Biochemist: The target is a PD-(D/E)XK endonuclease-like domain-containing protein from Cyanophyceae.

Its sequence is: MKAGVRVDEPEQKAGYSDPTAKVAISAAIAPPQLTAATLKLNPRKQTYIHPSWLAKGLSGDRQCMFSLHTQANCFTPKGESDFDAESYKLKHQAALSQYAKELKAEGYTVYTEGSNSFWYETKAGATISAQPDIVAVRGDEALVPDIKTGKELRVCDIAQVKLYMALVPAVGLHGIRKIPRGQLVHKGEVYDISPDQISTEFKHQVAELVNALTVADTPPVTPSAQECHWCPLRHLCHSKVETVVKGEADWL

The starting minibinder is: MSEDLFEGKTDEQVAKEILELKAKIKALMDKLKKEEDEKAREELLRLAKKQLEAQMQRPDVVNKYNIGFDKDEWPDLGDYALGGKSNV

Co-folded model of the target and the binder:
């Protein structure tokens, strides 16, 4: 068995104190509750979710339910980014192609990218739209490898593969009926995720999060400096918290 | 409705039709970047659904010719209710 990253521990925010807890806040004036209307965003006709959004919610990387709910229920314009998307795509494609070749040599029938696209409508009426990197089938065996080319593996990466492992047999993708093995492929290493990690508890946690994203009422914002820094809505959100540049402010 | 989109067609014919759908989708996306057009948006979503259906029916051809949409190039399908349990 290849070493796996443990999945059942959430992001380390236990004991979190609001960074503004030491600031006196006037009770006479409360900031307005953020809503999709406050941000002037166009609503979606149906709650729409990518597994990577759920994965970050499950892992605790994203705890601001306002941000997740807004992304799932409104069209959110992307902000400007220094991210080199073209270079990332080339690196990811090269790693994907190499691993797919290795799996083919092991006798798998290998499906990549667009041949793996699917959507699934939940009982609550949300649509989950997914595209696993690789789905590989050999007899009764199935694998769902996910190619990671970033600097580090994260708990949300495990959660994302587990979501694919649960959804693939639920929709019957490529005739797969049993929960497949999952894999994270990172820097030439393969980390297996066992089918038995797709427990009733995991499925319950997913259903709870999807239901929370499907409710009509917009949840309150829960800002934090770490989360707001990487938030996909940071360019729109008036309630975000920014990290103060320490060298300029605190050198005295 | 899930019609057999490709009955009686060769792999090359199927690939050509999927590439034609892809090209139409890209043209509508380019148009919508320039100006809002509700009819064009509705047509884009209709064609995107048809593209996903085609990919479901012939994933072997999509795989063989590498002609599926990358998820980052794919239009945001949340403009339109997709309906049904799945496209698979």
């Amino acid at each position: 068995m290849k070493a796996g990253v443990r999945v059942d521990e959430p992001e380390q925010k236990a004991g979190y104190s609001d960074p503004t807890a030491k600031v006196a806040i006037s009770a006479a004036i409360a900031p307005p509750q953020l809503t999709a209307a406050t941000l002037k965003l166009n609503p979606r006709k149906q709650t729409y979710i990518h597994p990577s959004w759920l994965a970050k919610g499950l892992s605790g990387d994203r705890q601001c339910m306002f941000s997740l709910h807004t992304q799932a229920n409104c069209f959110t314009p992307k902000g400007e980014s220094d991210f080199d998307a073209e270079s990332y795509k080339l690196k990811h494609q090269a790693a994907l192609s190499q691993y797919a070749k290795e799996l083919k040599a092991e006798g798998y029938t290998v499906y990549t990218e667009g041949s793996n696209s699917f959507w699934y409508e939940t009982k609550a009426g949300a649509t989950i739209s997914a595209q696993p990197d690789i789905v590989a089938v050999r007899g009764d065996e199935a694998l769902v490898p996910d190619i990671k080319t970033g600097k580090e593996l994260r708990v949300c990466d495990i959660a994302q593969v587990k979501l694919y492992m649960a959804l693939v047999p639920a929709v019957g993708l490529h005739g797969i009926r049993k929960i497949p093995r999952g894999q994270l492929v990172h820097k030439g290493e393969v980390y297996d995720i066992s089918p038995d990690q797709i427990s009733t508890e995991f499925k319950h946690q997913v259903a709870e999060l999807v239901n929370a994203l499907t409710v009509a009422d917009t949840p309150p914002v829960t800002p934090s400096a770490q989360e707001c820094h990487w938030c996909p809505l940071r360019h729109l959100c008036h309630s975000k918290v920014e990290t103060v540049v320490k060298g300029e402010a605190d050198w005295l | 409705m899930s019609e057999d989109l490709f009955e009686g067609k060769t792999d090359e014919q199927v690939a050509k039709e999927i590439l034609e759908l892809k090209a139409k989708i890209k043209a509508l996306m380019d148009k919508l970047k320039k100006e809002e057009d509700e009819k064009a948006r509705e047509e884009l979503l209709r064609l995107a659904k048809k593209q996903l259906e085609a990919q479901m029916q012939r994933p072997d051809v999509v795989n063989k010719y590498n002609i599926g949409f990358d998820k980052d190039e794919w239009p945001d399908l949340g403009d339109y209710a997709l309906g049904g349990k799945s496209n698979v």

Structural biologist: Every structure and binding effect we discuss is computed rather than measured.

Biochemist: The binder's V62, in helix 3, rests against target S115. Would binding suffer with V62L?

Structural biologist: Yes, predicted binding suffers, and no reliable pose emerges. Leucine may be too long for a spot that accommodates valine.

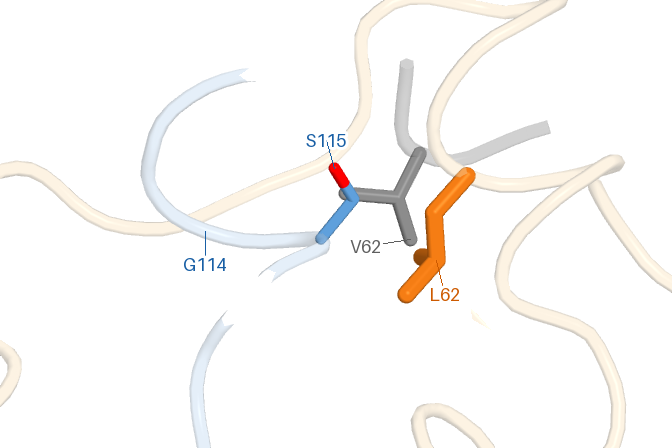
V62L with target G114 and S115, showing the old side chain in gray, the new in orange and target residues in blue. Throughout, dashed lines are the polar contacts of just the one model drawn; the discussion ignores those that don't recur across predictions.

Biochemist: The binder's K71, in helix 4, lies against target Q131. Does K71I gain or lose affinity?

Structural biologist: It loses predicted affinity, and its placement is uncertain. A flexible, charged lysine probably suits this polar neighbor better than a branched hydrocarbon does.

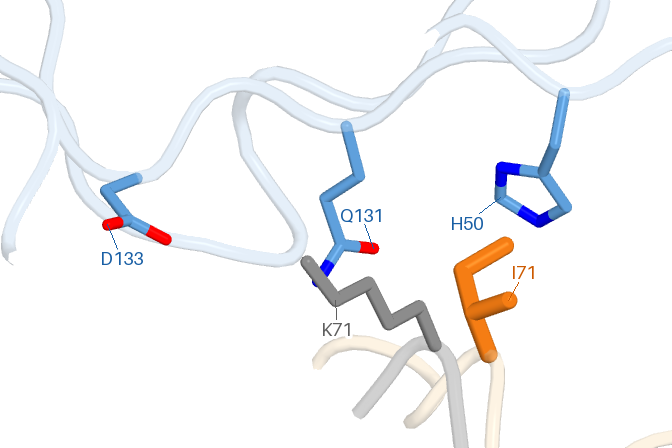
K71I with target H50, Q131 and D133.

Biochemist: F69, in a binder loop, only grazes target G114 and Q131. Does F69E bind more or less avidly than the working design?

Structural biologist: Less avidly, by prediction, with no dependable pose. Such light contacts don't explain the loss, though the ring might support the binder's own loop.

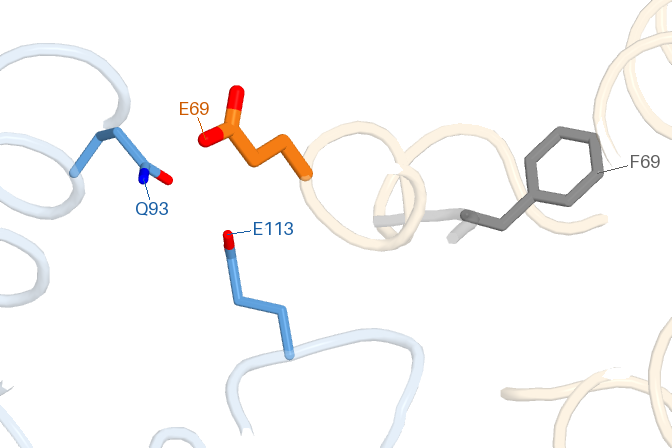
F69E superposed, with target Q93 and E113.

Biochemist: N66, also in a binder loop, brushes target E113. Would you expect N66Y to help engagement?

Structural biologist: No, it is expected to hinder engagement. The complex is poorly defined and the cause unclear, but asparagine may allow a loop shape that tyrosine disfavors.

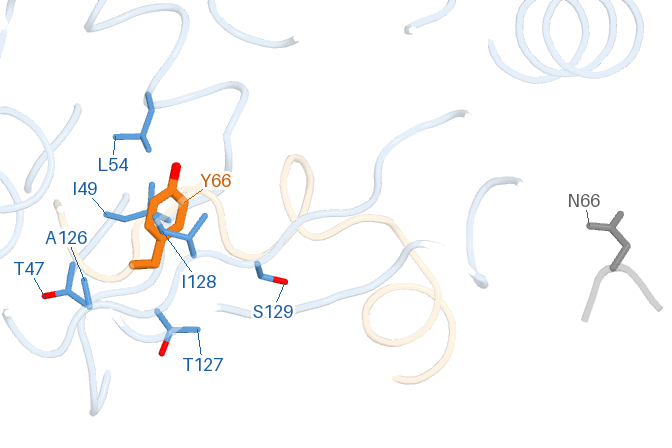
N66Y superposed, with target residues including T47, I49 and T127.

Biochemist: N63, in binder helix 3, hydrogen-bonds to the backbone of target V110 and T112 and to the T112 side chain, while leaning on Y111. Does N63Y leave affinity intact?

Structural biologist: No, computed affinity drops, without a trustworthy pose. A bulky phenol probably cannot reproduce the bonds of a compact amide that both donates and accepts.

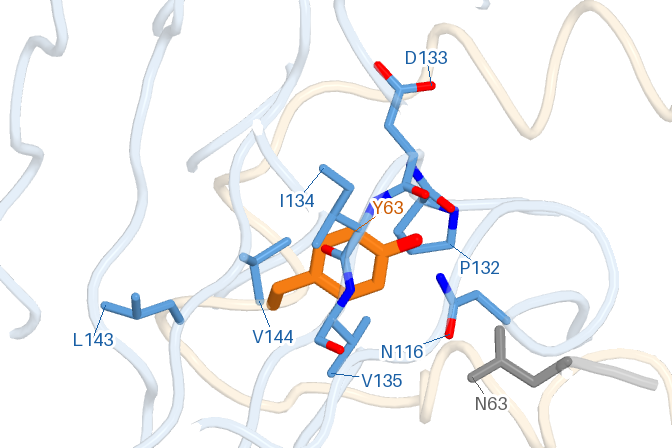
N63Y superposed, with target residues including N116, P132 and D133.

Biochemist: L52, in binder helix 2, sits against target W119. If L52K were made, would binding suffer?

Structural biologist: Yes, modelled binding weakens, and the binder has no clear placement. Lysine likely gives up a good hydrophobic match to the indole ring.

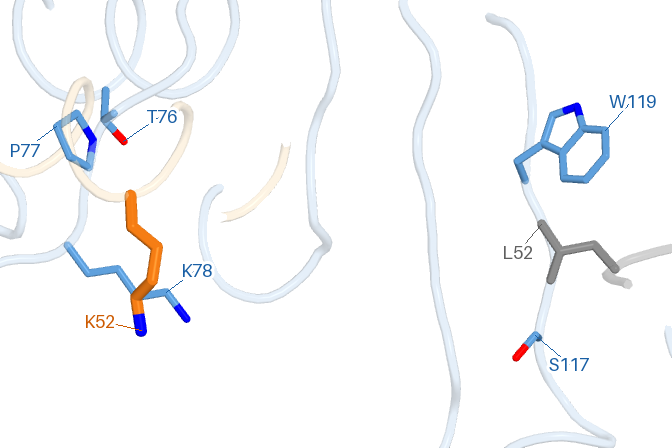
L52K superposed, with target residues including S117 and W119.

Biochemist: Back at the binder's N63, with its bonds to target V110 and T112, does N63S gain or lose affinity?

Structural biologist: It is predicted to lose affinity, and its contacts are uncertain. With both serine and tyrosine falling short, I infer that asparagine's particular reach and bonding geometry matter.

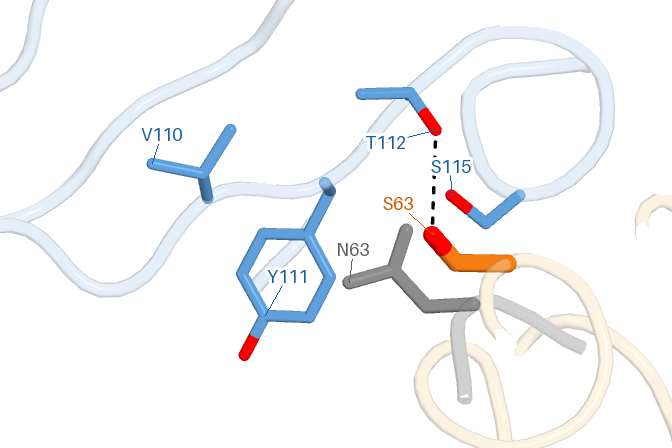
N63S with target V110, Y111, T112 and S115.

Biochemist: L82, in binder helix 4, contacts target W119 and T127. Does L82H bind less or more avidly?

Structural biologist: More avidly, in the prediction, so L82H joins the working design. The pose shifts, and H82 hydrogen-bonds to target N42 while nestling against N42 and F75. Binder E38 gains a salt bridge to target K45, and binder K49 and M56 meet target W119 and V171, respectively. Binder E73 loses its salt bridge to target K89, while binder D76 and S86 leave target F75 and V171. Histidine's polar ring may suit an amide and an aromatic neighbor, but the benefit could also lie in the rearrangement.

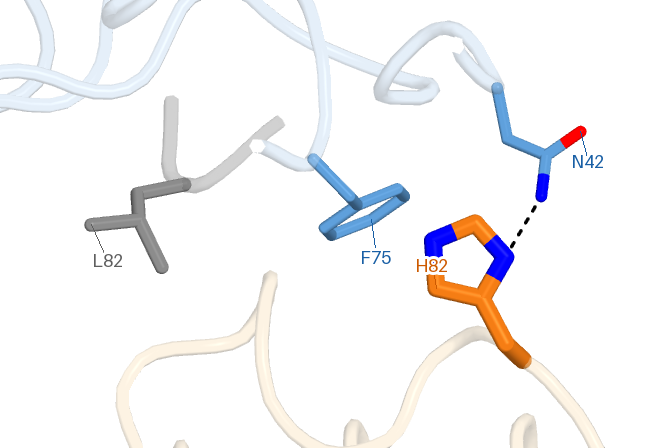
L82H superposed, with target N42 and F75.

Biochemist: K49, in binder helix 2, now lies along target W119. Would K49A help engagement?

Structural biologist: No, predicted engagement is far poorer, with no convincing pose. Alanine presumably cannot cover the indole as lysine's long chain does.

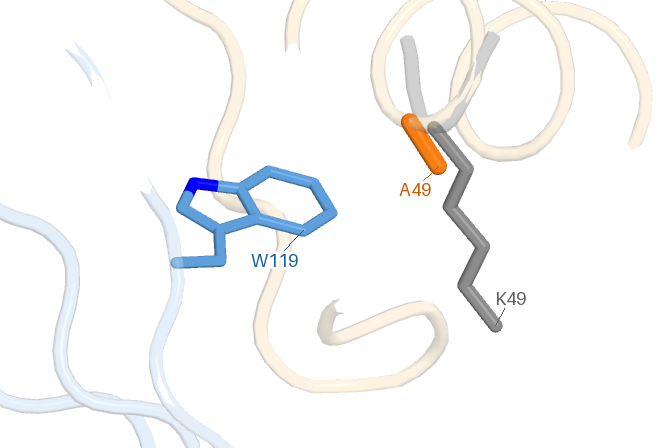
K49A superposed, with target W119.

Biochemist: The binder's K71 now forms a salt bridge with target D133. Does K71S leave affinity intact?

Structural biologist: No, computed affinity falls sharply, and the pose is unresolved. Serine and isoleucine both lack lysine's length and charge, which may explain both losses.

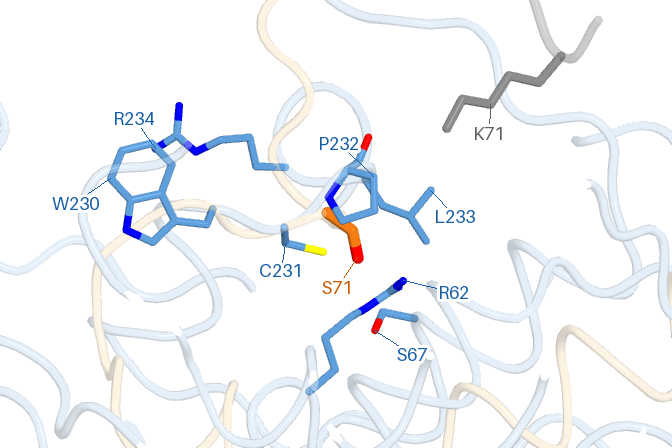
K71S superposed, with target residues including R62, S67 and W230.

Biochemist: The binder's H82 touches target N42 and F75. Would binding suffer with H82V?

Structural biologist: No, it is predicted to hold roughly steady, and the working design keeps histidine. V82 makes no consistent target contact, while binder D79 gains a salt bridge to target R44. That bridge may compensate, or the earlier gain may owe more to removing leucine than to adding histidine.

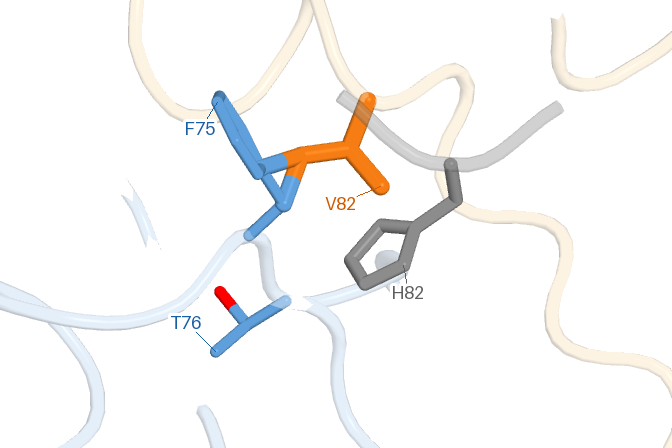
H82V superposed, with target F75 and T76.

Biochemist: D70, in a binder loop, sits near another negative charge, target E113. Tell me whether D70R gains or loses affinity.

Structural biologist: It loses a great deal of predicted affinity, leaving no reliable pose. Charge pairing would suggest the opposite, so the contacts don't explain this. Aspartate might stabilize the start of helix 4.

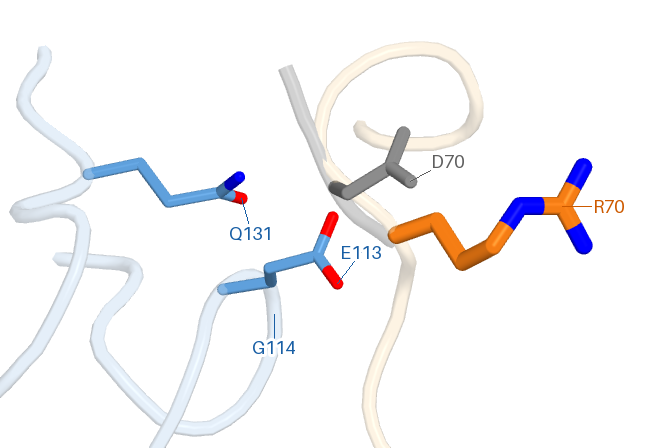
D70R with target E113, G114 and Q131.

Biochemist: Q55, in binder helix 2, hydrogen-bonds to the backbone of target G114. Does Q55G bind less or more avidly than the working design?

Structural biologist: Far less avidly, as modelled, and its position is uncertain. Glycine removes the bonding side chain and may also loosen the helix.

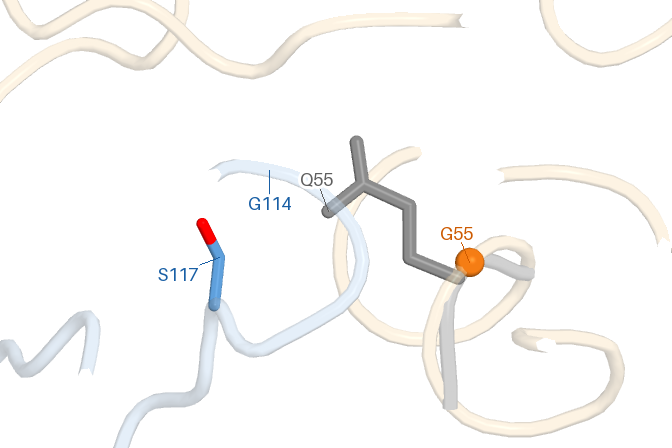
Q55G superposed, with target G114 and S117.

Biochemist: P59, in binder helix 3, fits against target Y111 and H174. Would you expect P59L to help?

Structural biologist: No, it is expected to hinder binding severely, and no settled complex emerges. Proline's compact ring probably fits those aromatics while constraining the backbone in a way leucine cannot.

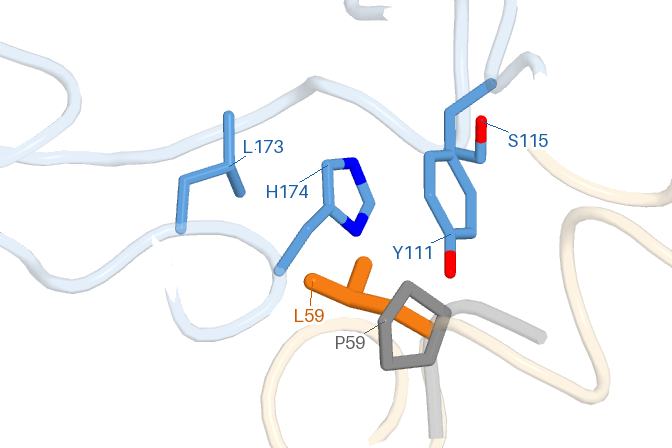
P59L with target Y111, S115, L173 and H174.

Biochemist: G78, in binder helix 4, makes only glancing contact with target R44 and F75. Does G78N preserve affinity?

Structural biologist: No, predicted affinity drops steeply, with no well-defined pose. There may be too little room for a side chain, though these faint contacts don't establish that.

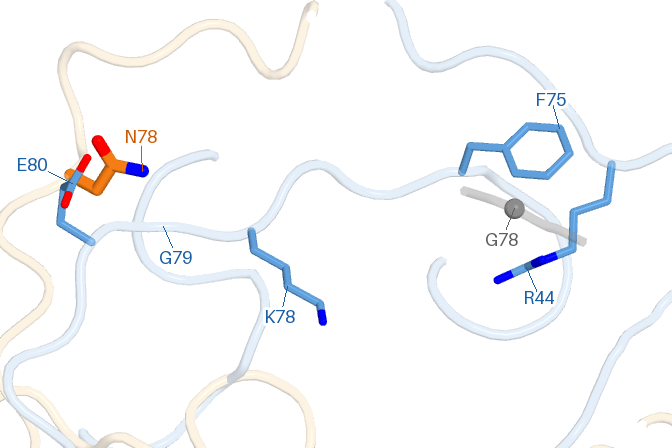
G78N superposed, with target residues including R44 and F75.

Biochemist: P75, also in binder helix 4, just reaches target Y48. If P75Y were made, would binding suffer?

Structural biologist: No, predicted binding improves greatly, and P75Y enters the working design. The pose shifts, with Y75 hydrogen-bonding through its backbone to target Y48 and pressing against H50 and S129. Binder F69 and K71 gain hydrogen bonds with target Q131, and binder W74 meets target S117. Binder K49, L52 and M56 lose contact with target W119, S117 and V171, respectively. Tyrosine offers a broad ring and the backbone NH that proline lacks, and either could favor this arrangement.

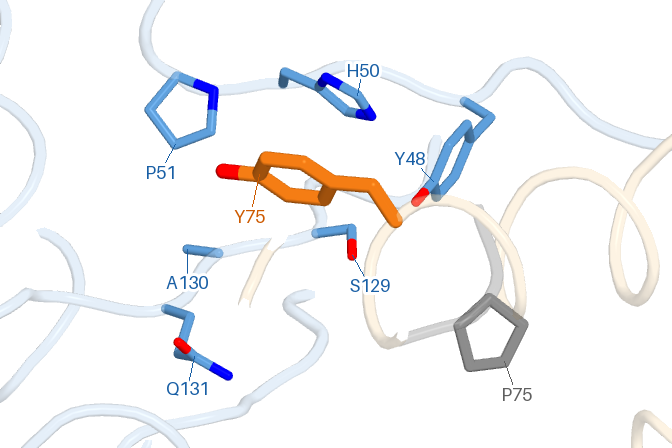
P75Y superposed, with target residues including Y48, H50, S129 and Q131.

Biochemist: Which design is best overall?

Structural biologist: L82H+P75Y, which has a confidently modelled interface and is predicted to bind far better than the start.

Its sequence is: MSEDLFEGKTDEQVAKEILELKAKIKALMDKLKKEEDEKAREELLRLAKKQLEAQMQRPDVVNKYNIGFDKDEWYDLGDYAHGGKSNV

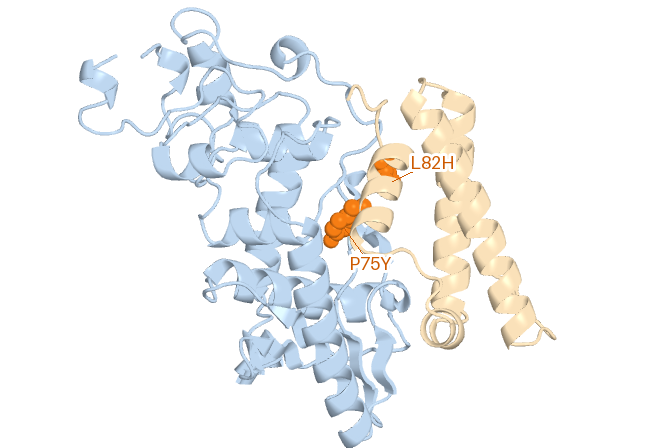
The whole final complex, with the target pale blue, the binder pale orange and the substituted side chains, Y75 and H82, as orange spheres.

Biochemist: So what does this target want from a binder?

Structural biologist: The predictions favor hydrophobic cover for target F118 and W119, supplied by binder L52 and W74, with L45, A48 and A81 also around W119. They favor compact side chains at binder P59 and V62, amides at Q55 and N63 to bond with the target's backbone, and a long, positive K71 beside target Q131 and D133.

Tyrosine at binder position 75 brings the largest predicted gain. At 82, histidine is preferred to leucine, although valine does about as well before P75Y is added. In the final pose, H82 lies against target Q46, Y48, W119 and T127, while binder D72 and D79 form salt bridges with target K89 and R44, respectively.

The predictions argue against putting lysine at binder position 52, enlarging P59, V62 or G78, or replacing those amides or K71. Trimming K49 is also costly in the pose where it covers target W119. Finally, they favor keeping the binder's loop residues N66, F69 and D70, since a light contact or an apparent charge conflict does not mean a position is free to change.